Side-chain changes in a nanobody against the nucleosidase MtnN

The target is 5'-methylthioadenosine/S-adenosylhomocysteine nucleosidase (MtnN) from Buchnera aphidicola subsp. Baizongia pistaciae.

Target sequence: MKKEIKKNYRIGIIAALQQEVQILFNKLKNYKINKISNITFYIGNIHNIHVVLAKSGVGKVFSGITCALLLQKYKVKFIINIGSAGSLNKNLKPGSIIIPTNVCYHDVNLTAFGYSIGQIKNCPKTFLSNTLMLKLTEKYLFENKIKYQKKLMISGDIFIDTCEKKSLLKKRFPKAIAVDMEAAAIAHVCYQFNIPILIIKSISDSSDINAADNFKYFINLASKNSSLVTINVLQTLFKNTKNILFDNNNRC

Starting nanobody, numbered sequentially along the chain: EVQLLESGGGEVQPGGSLRLSCAASGFTFSSYYMSWYRQAPGKQREWVSVISSGGETNYAESVKGRFTISRDNAKNTLYLQMSSLRAEDTAVYYCASHFDLTTGEWYSKEYWGQGTLVTVKP

Modelled complex:
Amino acid sequence: MKKEIKKNYRIGIIAALQQEVQILFNKLKNYKINKISNITFYIGNIHNIHVVLAKSGVGKVFSGITCALLLQKYKVKFIINIGSAGSLNKNLKPGSIIIPTNVCYHDVNLTAFGYSIGQIKNCPKTFLSNTLMLKLTEKYLFENKIKYQKKLMISGDIFIDTCEKKSLLKKRFPKAIAVDMEAAAIAHVCYQFNIPILIIKSISDSSDINAADNFKYFINLASKNSSLVTINVLQTLFKNTKNILFDNNNRC
Amino acid sequence: EVQLLESGGGEVQPGGSLRLSCAASGFTFSSYYMSWYRQAPGKQREWVSVISSGGETNYAESVKGRFTISRDNAKNTLYLQMSSLRAEDTAVYYCASHFDLTTGEWYSKEYWGQGTLVTVKP
């Protein structure tokens, strides 16, 4: 029973860039590599959990296609989005860990039709991270004295690299602490297919005039931190998995 | 317990120079990326410079060519050599470490020092 549950429950892990997947790829056992278009899939095991690791490419479309393929082709039952993010919060410096409670788009505006800024028609205002996996991740972080933040993260097909762009986003989304280019699209796909998502990011820049240089400089540090948190969450999940892995969309 | 203790701040005339120091303890200093940040009165804290564990540096555009970050791993000390100082460089300067899970070390505290004041008289 326990072995079959763990073996039959695949976790999909998505990041945009090779640097963001490399550490997880190095931990894969008995893996194979599949490519579909520009998307690379690494299928194997981490800590005896079946994992499909995907390098999607940057932005909403690449990450959305990748997530849909993970769900439909590879029959993944849970999605973890990892990688880097820009900070919108003064207390987050490069290397800091965030585990967003919810995400939404920052480049969607249907307010002319009565929707909230960032809201897609027939969707909630924000897409939620899975509560049980958030609690598991927080327990790991707290017990290991790892500082983190959880709040809103926003996504769009714009790299935020000026004070003007940053200030506009902070005005429109005052609860947002970070920005990326993938998470909301991945969460949106998960919402449509009723699949739980967990998002683990590390800060690479401050979304200001220095953002591009800081991203290049800090991407490896951010990638290490997000990957290693994810590896330890998977290990914790393996040790405590029965109710979490069973408890996806079949509960109210 | 992690401690970052800045020193070397003071008053200086425009065009002058100062050297800031940050004494680090409670962690394996040589394994961490280290940064200087600053906060002017009424302004948000901003990044100034970074040095990696391997000595690779980067600078904010506003200080390139005027400030030099360095580290002495034997003394667990981070430095910021500031030259050609301007009135807009007036701020409290903070030493910060960047979290790195690969070191196997964890913090229960913030990664910031208490700050040292630099005043460039107009």
């Amino acid at each position: 029973m326990k072995k079959e549950i763990k073996k039959n429950y695949r976790i999909g892990i998505i990041a945009a860039l090779q640097q963001e997947v490399q550490i997880l790829f190095n931990k894969l056992k008995n893996y194979k590599i599949n490519k579909i278009s520009n998307i690379t899939f690494y299928i194997g095991n981490i800590h005896n959990i079946h994992v499909v690791l995907a390098k999607s490419g940057v932005g909403k479309v690449f990450s959305g296609i990748t997530c849909a393929l993970l769900l439909q082709k590879y029959k993944v039952k849970f999605i973890i989005n990892i990688g880097s993010a820009g900070s919108l919060n003064k207390n987050l410096k490069p290397g800091s860990i965030i585990i967003p409670t919810n995400v939404c788009y920052h480049d969607v505006n249907l307010t002319a039709f009565g929707y909230s800024i960032g809201q897609i028609k027939n969707c909630p205002k924000t897409f939620l991270s899975n509560t049980l996996m958030l609690k598991l991740t927080e327990k790991y972080l707290f017990e290991n004295k790892i500082k983190y933040q959880k709040k809103l993260m926003i996504s769009g097909d714009i790299f935020i690299d000026t004070c003007e762009k940053k200030s506009l986003l902070k005005k429109r989304f005052p609860k947002a602490i970070a920005v990326d280019m993938e998470a909301a699209a991945i969460a949106h796909v998960c919402y449509q297919f009723n699949i739980p998502i967990l998002i683990i990011k590390s800060i690479s820049d401050s979304s200001d005039i220095n953002a591009a240089d800081n991203f290049k400089y800090f991407i490896n540090l951010a990638s290490k931190n997000s990957s290693l948190v994810t590896i330890n969450v998977l290990q914790t999940l393996f040790k405590n998995t029965k109710n979490i892995l069973f408890d996806n969309n079949n509960r109210c | 317990e992690v401690q970052l203790l800045e020193s070397g701040g003071g008053e200086v005339q425009p065009g002058g120079s100062l050297r800031l120091s940050c004494a680090a303890s409670g962690f394996t200093f040589s394994s961490y990326y280290m940064s200087w940040y600053r906060q002017a009165p009424g302004k948000q804290r901003e990044w100034v410079s970074v040095i990696s564990s391997g000595g690779e540096t980067n600078y904010a555009e506003s200080v390139k060519g005027r400030f030099t970050i360095s580290r002495d791993n034997a003394k667990n000390t981070l430095y910021l050599q500031m030259s050609s100082l301007r009135a807009e460089d007036t701020a409290v300067y903070y030493c910060a470490s960047h979290f790195d899970l690969t070191t196997g070390e964890w913090y229960s505290k913030e990664y910031w020092g208490q700050g040292t004041l630099v005043t460039v008289k107009p």

Every structure and binding outcome here comes from prediction, and none from measurement.

1. A96N+Y107Q likely disfavors complex formation, and strongly. In the parent's CDR3 loop, Ala96 rests against the target's Lys93, while Tyr107 only grazes the target's Lys145 and Ile146. The variant cannot be placed reliably. Asparagine may crowd Lys93, but either change could be responsible, and we keep the parent.

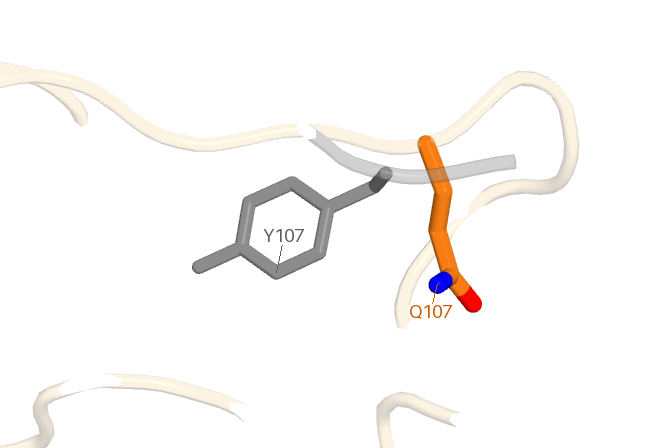
Y107Q, with the parent laid onto the new pose, the old side chain gray and the new one orange; target residues, otherwise blue, are too distant to be drawn. Each close-up shows one of several predicted models, with close polar atoms joined by dashes; the text counts only contacts that most of the models share.

2. Against the target, F99R+L101F makes for a much worse predicted binder. The parent's Phe99 lies against target Ile97, Ile146 and Asn225, and its Leu101 against target Leu228 and Val229. No convincing complex emerges after the changes. This largely nonpolar surface may tolerate neither a charge nor a bulkier ring.

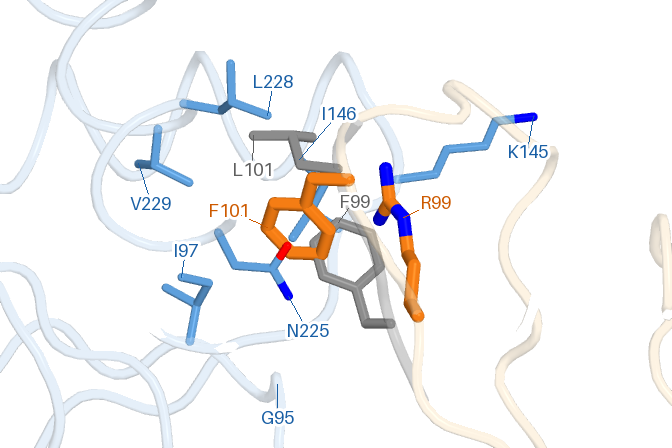
F99R+L101F beside target residues including Ile97, Ile146, Asn225, Leu228 and Val229.

3. The H98T+F99W variant is predicted to bind the target far worse. The parent's His98 touches target Lys93, Pro94 and Phe218, and hydrogen-bonds to the Pro94 backbone. Threonine may be too short to do that, and tryptophan too large next door, though we have no dependable model to check.

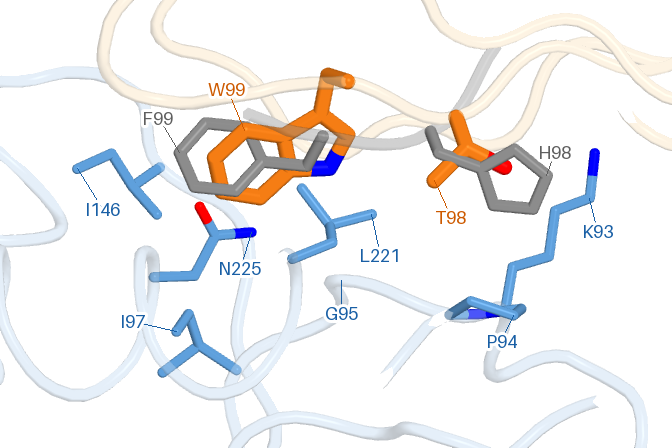
H98T+F99W near target Lys93, Pro94, Ile97, Ile146 and Asn225.

4. F99Y+S108D likely favors complex formation. The binder's Tyr99 keeps a backbone hydrogen bond to target Asn225, packs against target Gly95 and Lys147 instead of its former partners, and adds a hydrogen bond to the Lys147 backbone. Binder residue 108 hardly reaches the target before or after. The new hydroxyl is therefore a plausible cause, although it is not tested alone. This design becomes the parent.

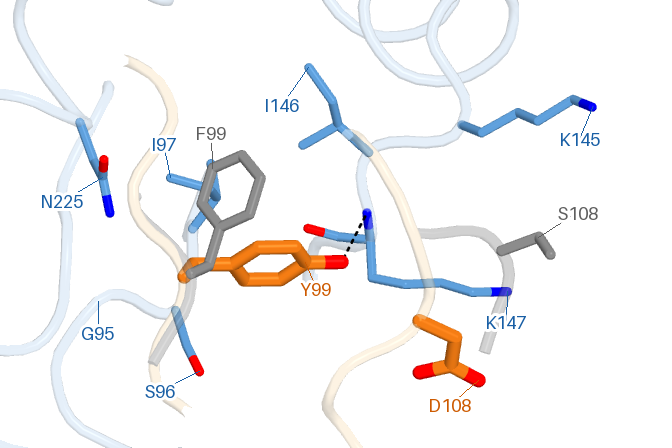
F99Y+S108D with target Gly95, Ile97, Lys145, Lys147 and Asn225.

5. L101F+D108S makes for a far worse binder in the prediction. The parent's Leu101 nestles among target Ile146, Asn225 and Leu228, and the variant finds no trustworthy placement. Both designs with Phe101 fare badly, suggesting a site sized for leucine, but each carries a second change.

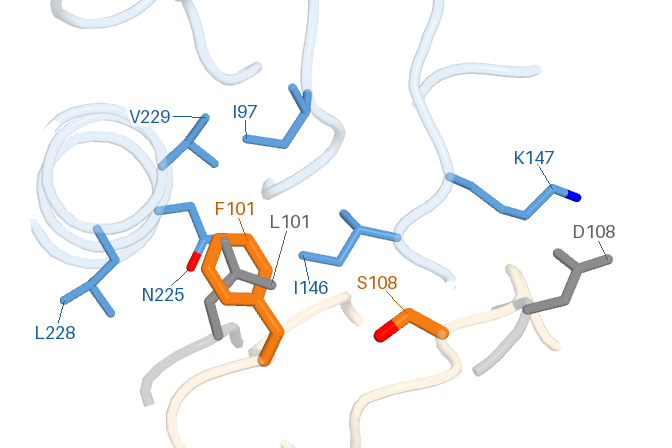
L101F+D108S with target Ile146, Lys147, Asn225, Leu228 and Val229.

6. The Y33H variant is expected to bind much worse. In the parent, Tyr33 of CDR1 leans on Tyr217, Phe218 and Leu221 along a target helix. The variant's pose is uncertain, but this time a single change accounts for the loss. The smaller, more polar histidine probably covers that hydrophobic patch poorly.

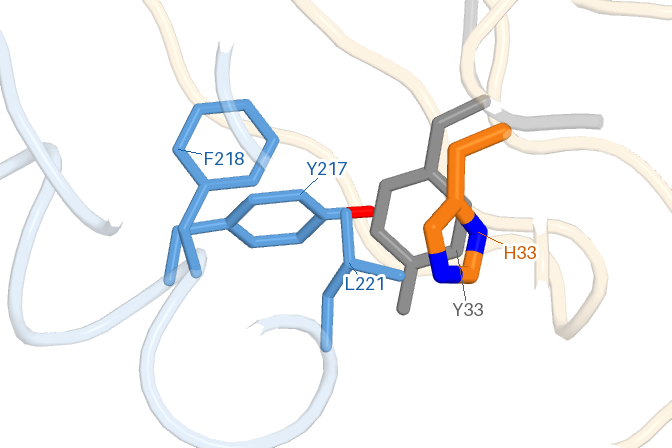
Y33H facing target Tyr217, Phe218 and Leu221.

7. E56T likely disfavors complex formation. This CDR2 position keeps its backbone hydrogen bond to target Tyr217, and threonine adds packing against the same residue. Other contacts appear too, including a salt bridge from binder Asp108 to target Lys93. The contacts do not explain the decline, and the parent stays.

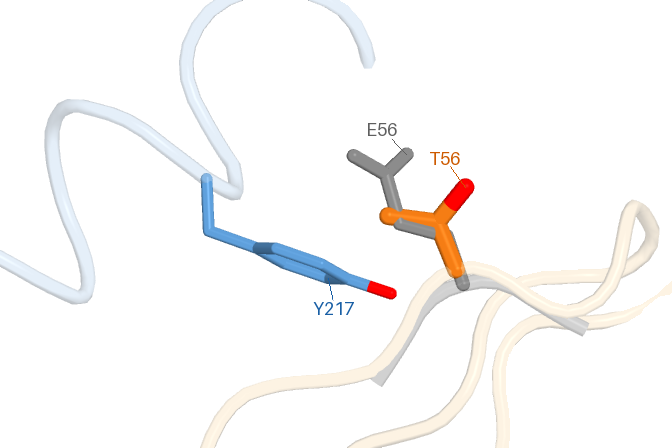
E56T next to target Tyr217.

8. Against the target, Y99Q+T102N makes for a worse modelled binder. Its Gln99 hydrogen-bonds to the backbone of target Gly95 and Lys147 but lacks the ring's packing. Its Asn102 still touches target Lys224 but gives up Leu228. At target Lys93, binder Ser97 loses a backbone hydrogen bond while Asp108 gains a salt bridge. The added polar contacts seem not to repay the lost packing.

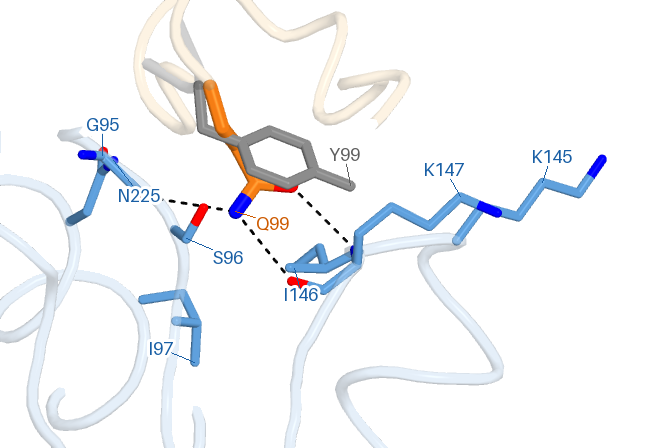
Y99Q among target Gly95, Ile146, Lys147 and Asn225.

9. The T102S+W106V variant is predicted to bind the target better. Binder Ser102 also gives up target Leu228, but gains a hydrogen bond to Lys224. Binder Val106 touches only target Lys145, whereas tryptophan spans Asn144 to Ile146. The large ring thus looks dispensable, and the new hydrogen bond may help, though we cannot divide the credit. Both changes go into the parent.

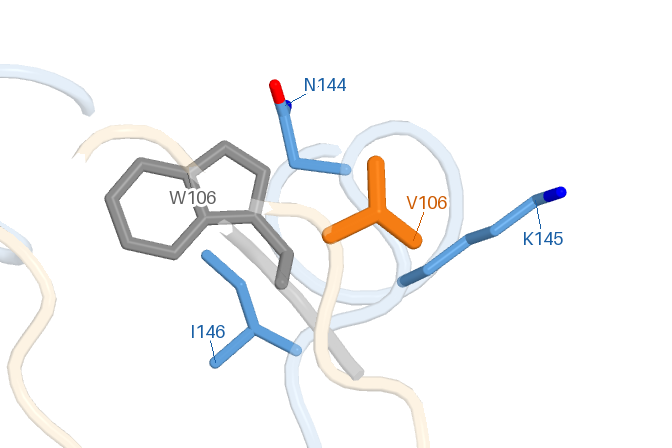
W106V beside target Asn144, Lys145 and Ile146.

10. E56N+A96D+D100Y likely disfavors complex formation by a wide margin. The parent's Asp100 lies against target Leu221 and forms a salt bridge with Lys224, which tyrosine cannot make. As in design 1, a larger polar residue also replaces the binder's Ala96. With three changes and no credible pose, the cause remains open.

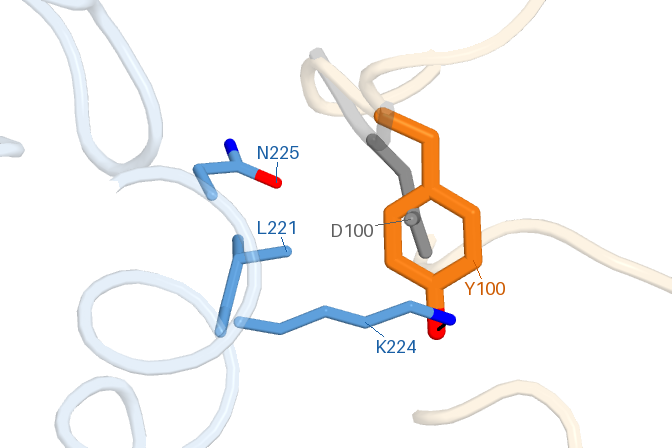
D100Y near target Leu221, Lys224 and Asn225.

11. E56G+K109D+E110Y makes for an essentially unchanged binder, as computed. The salt bridge to target Lys93 passes from binder Glu110 to Asp109, which adds a backbone hydrogen bond there. Binder Tyr110 meets target Lys147 and Gln149 but lacks glutamate's hydrogen bond to Ser96. Binder Gly56 retains the bond to target Tyr217, while Ser102 loses its bond to target Lys224. Gains and losses appear to cancel, and we keep the parent.

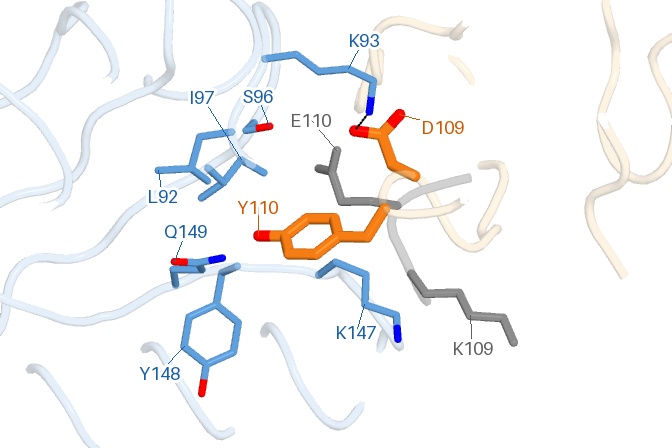
K109D+E110Y with target Lys93, Ser96, Lys147 and Gln149.

12. The E56S+K109Y+E110D variant is expected to bind better. The parent's Lys109 merely brushes target Lys147; tyrosine packs against that lysine, hydrogen-bonds to its backbone and makes a backbone hydrogen bond to target Lys93. Binder Asp110 preserves the salt bridge to Lys93, Asp108 gains one to Lys147, and Ser56 holds the bond to target Tyr217. Removing a positive charge near two target lysines plausibly helps. We carry all three changes forward.

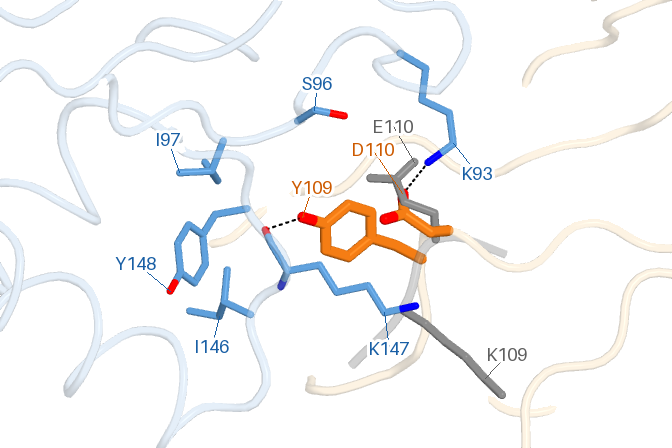
K109Y+E110D, with the parent laid onto the new pose, near target Lys93, Ser96 and Lys147.

13. I51V+N58L likely leaves complex formation about the same. Binder residue 51 scarcely contacts target Tyr217 in either form. Binder Leu58 stays against Tyr217 and also reaches target Asp213, while the binder's Tyr99, Asp110 and Trp112 each lose some packing. These CDR2 changes look tolerated, but the parent stands.

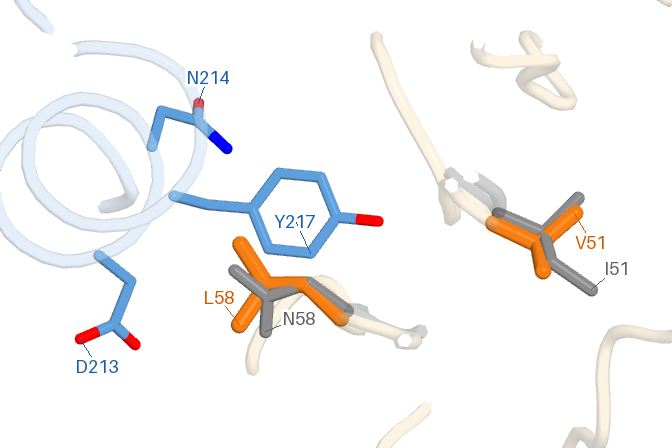
I51V+N58L beside target Asp213, Asn214 and Tyr217.

14. Against the target, S56V+S97W makes for a worse predicted binder. The two positions keep their backbone hydrogen bonds, to target Tyr217 and Lys93 respectively. Despite some new contacts nearby, binder Ala96 loses its packing on Lys93, Tyr109 its backbone bond to that lysine, and Asp108 its salt bridge to target Lys147. Tryptophan may disturb the loop, or valine may share a drawback with the similarly branched threonine of design 7.

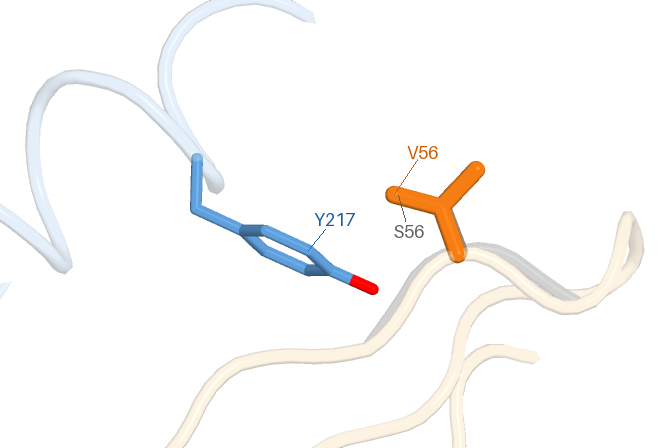
S56V next to target Tyr217.

The best overall is design 12, which carries E56S+F99Y+T102S+W106V+S108D+K109Y+E110D. Its interface is modelled with confidence, and it is predicted to bind far better than the start.

Final sequence: EVQLLESGGGEVQPGGSLRLSCAASGFTFSSYYMSWYRQAPGKQREWVSVISSGGSTNYAESVKGRFTISRDNAKNTLYLQMSSLRAEDTAVYYCASHYDLSTGEVYDYDYWGQGTLVTVKP

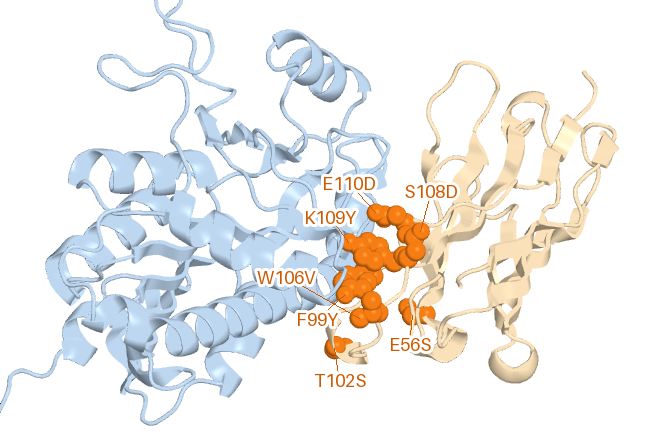
The whole final complex, with the target pale blue, the binder pale orange and side chains that differ from the start as orange spheres.

So what does this target want? On its helical patch of Tyr217, Phe218 and Leu221, the predictions strongly favor tyrosine over histidine at binder position 33. In CDR3, they favor designs with His98 against target Pro94, Tyr99 and Leu101 around target Ile146 and Asn225, and Asp100 and Ser102 as polar partners for target Lys224. Around the target's Lys93 and Lys147, they favor a binder tyrosine flanked by acids: Asp108, Tyr109 and Asp110. Valine suffices at binder position 106, and serine suits 56.

The predictions argue against threonine at binder position 56. Less certainly, because these changes never come alone, they also disfavor valine there, larger residues at 96 or 97, replacing His98 or Asp100, arginine, tryptophan or glutamine at 99, and phenylalanine at 101.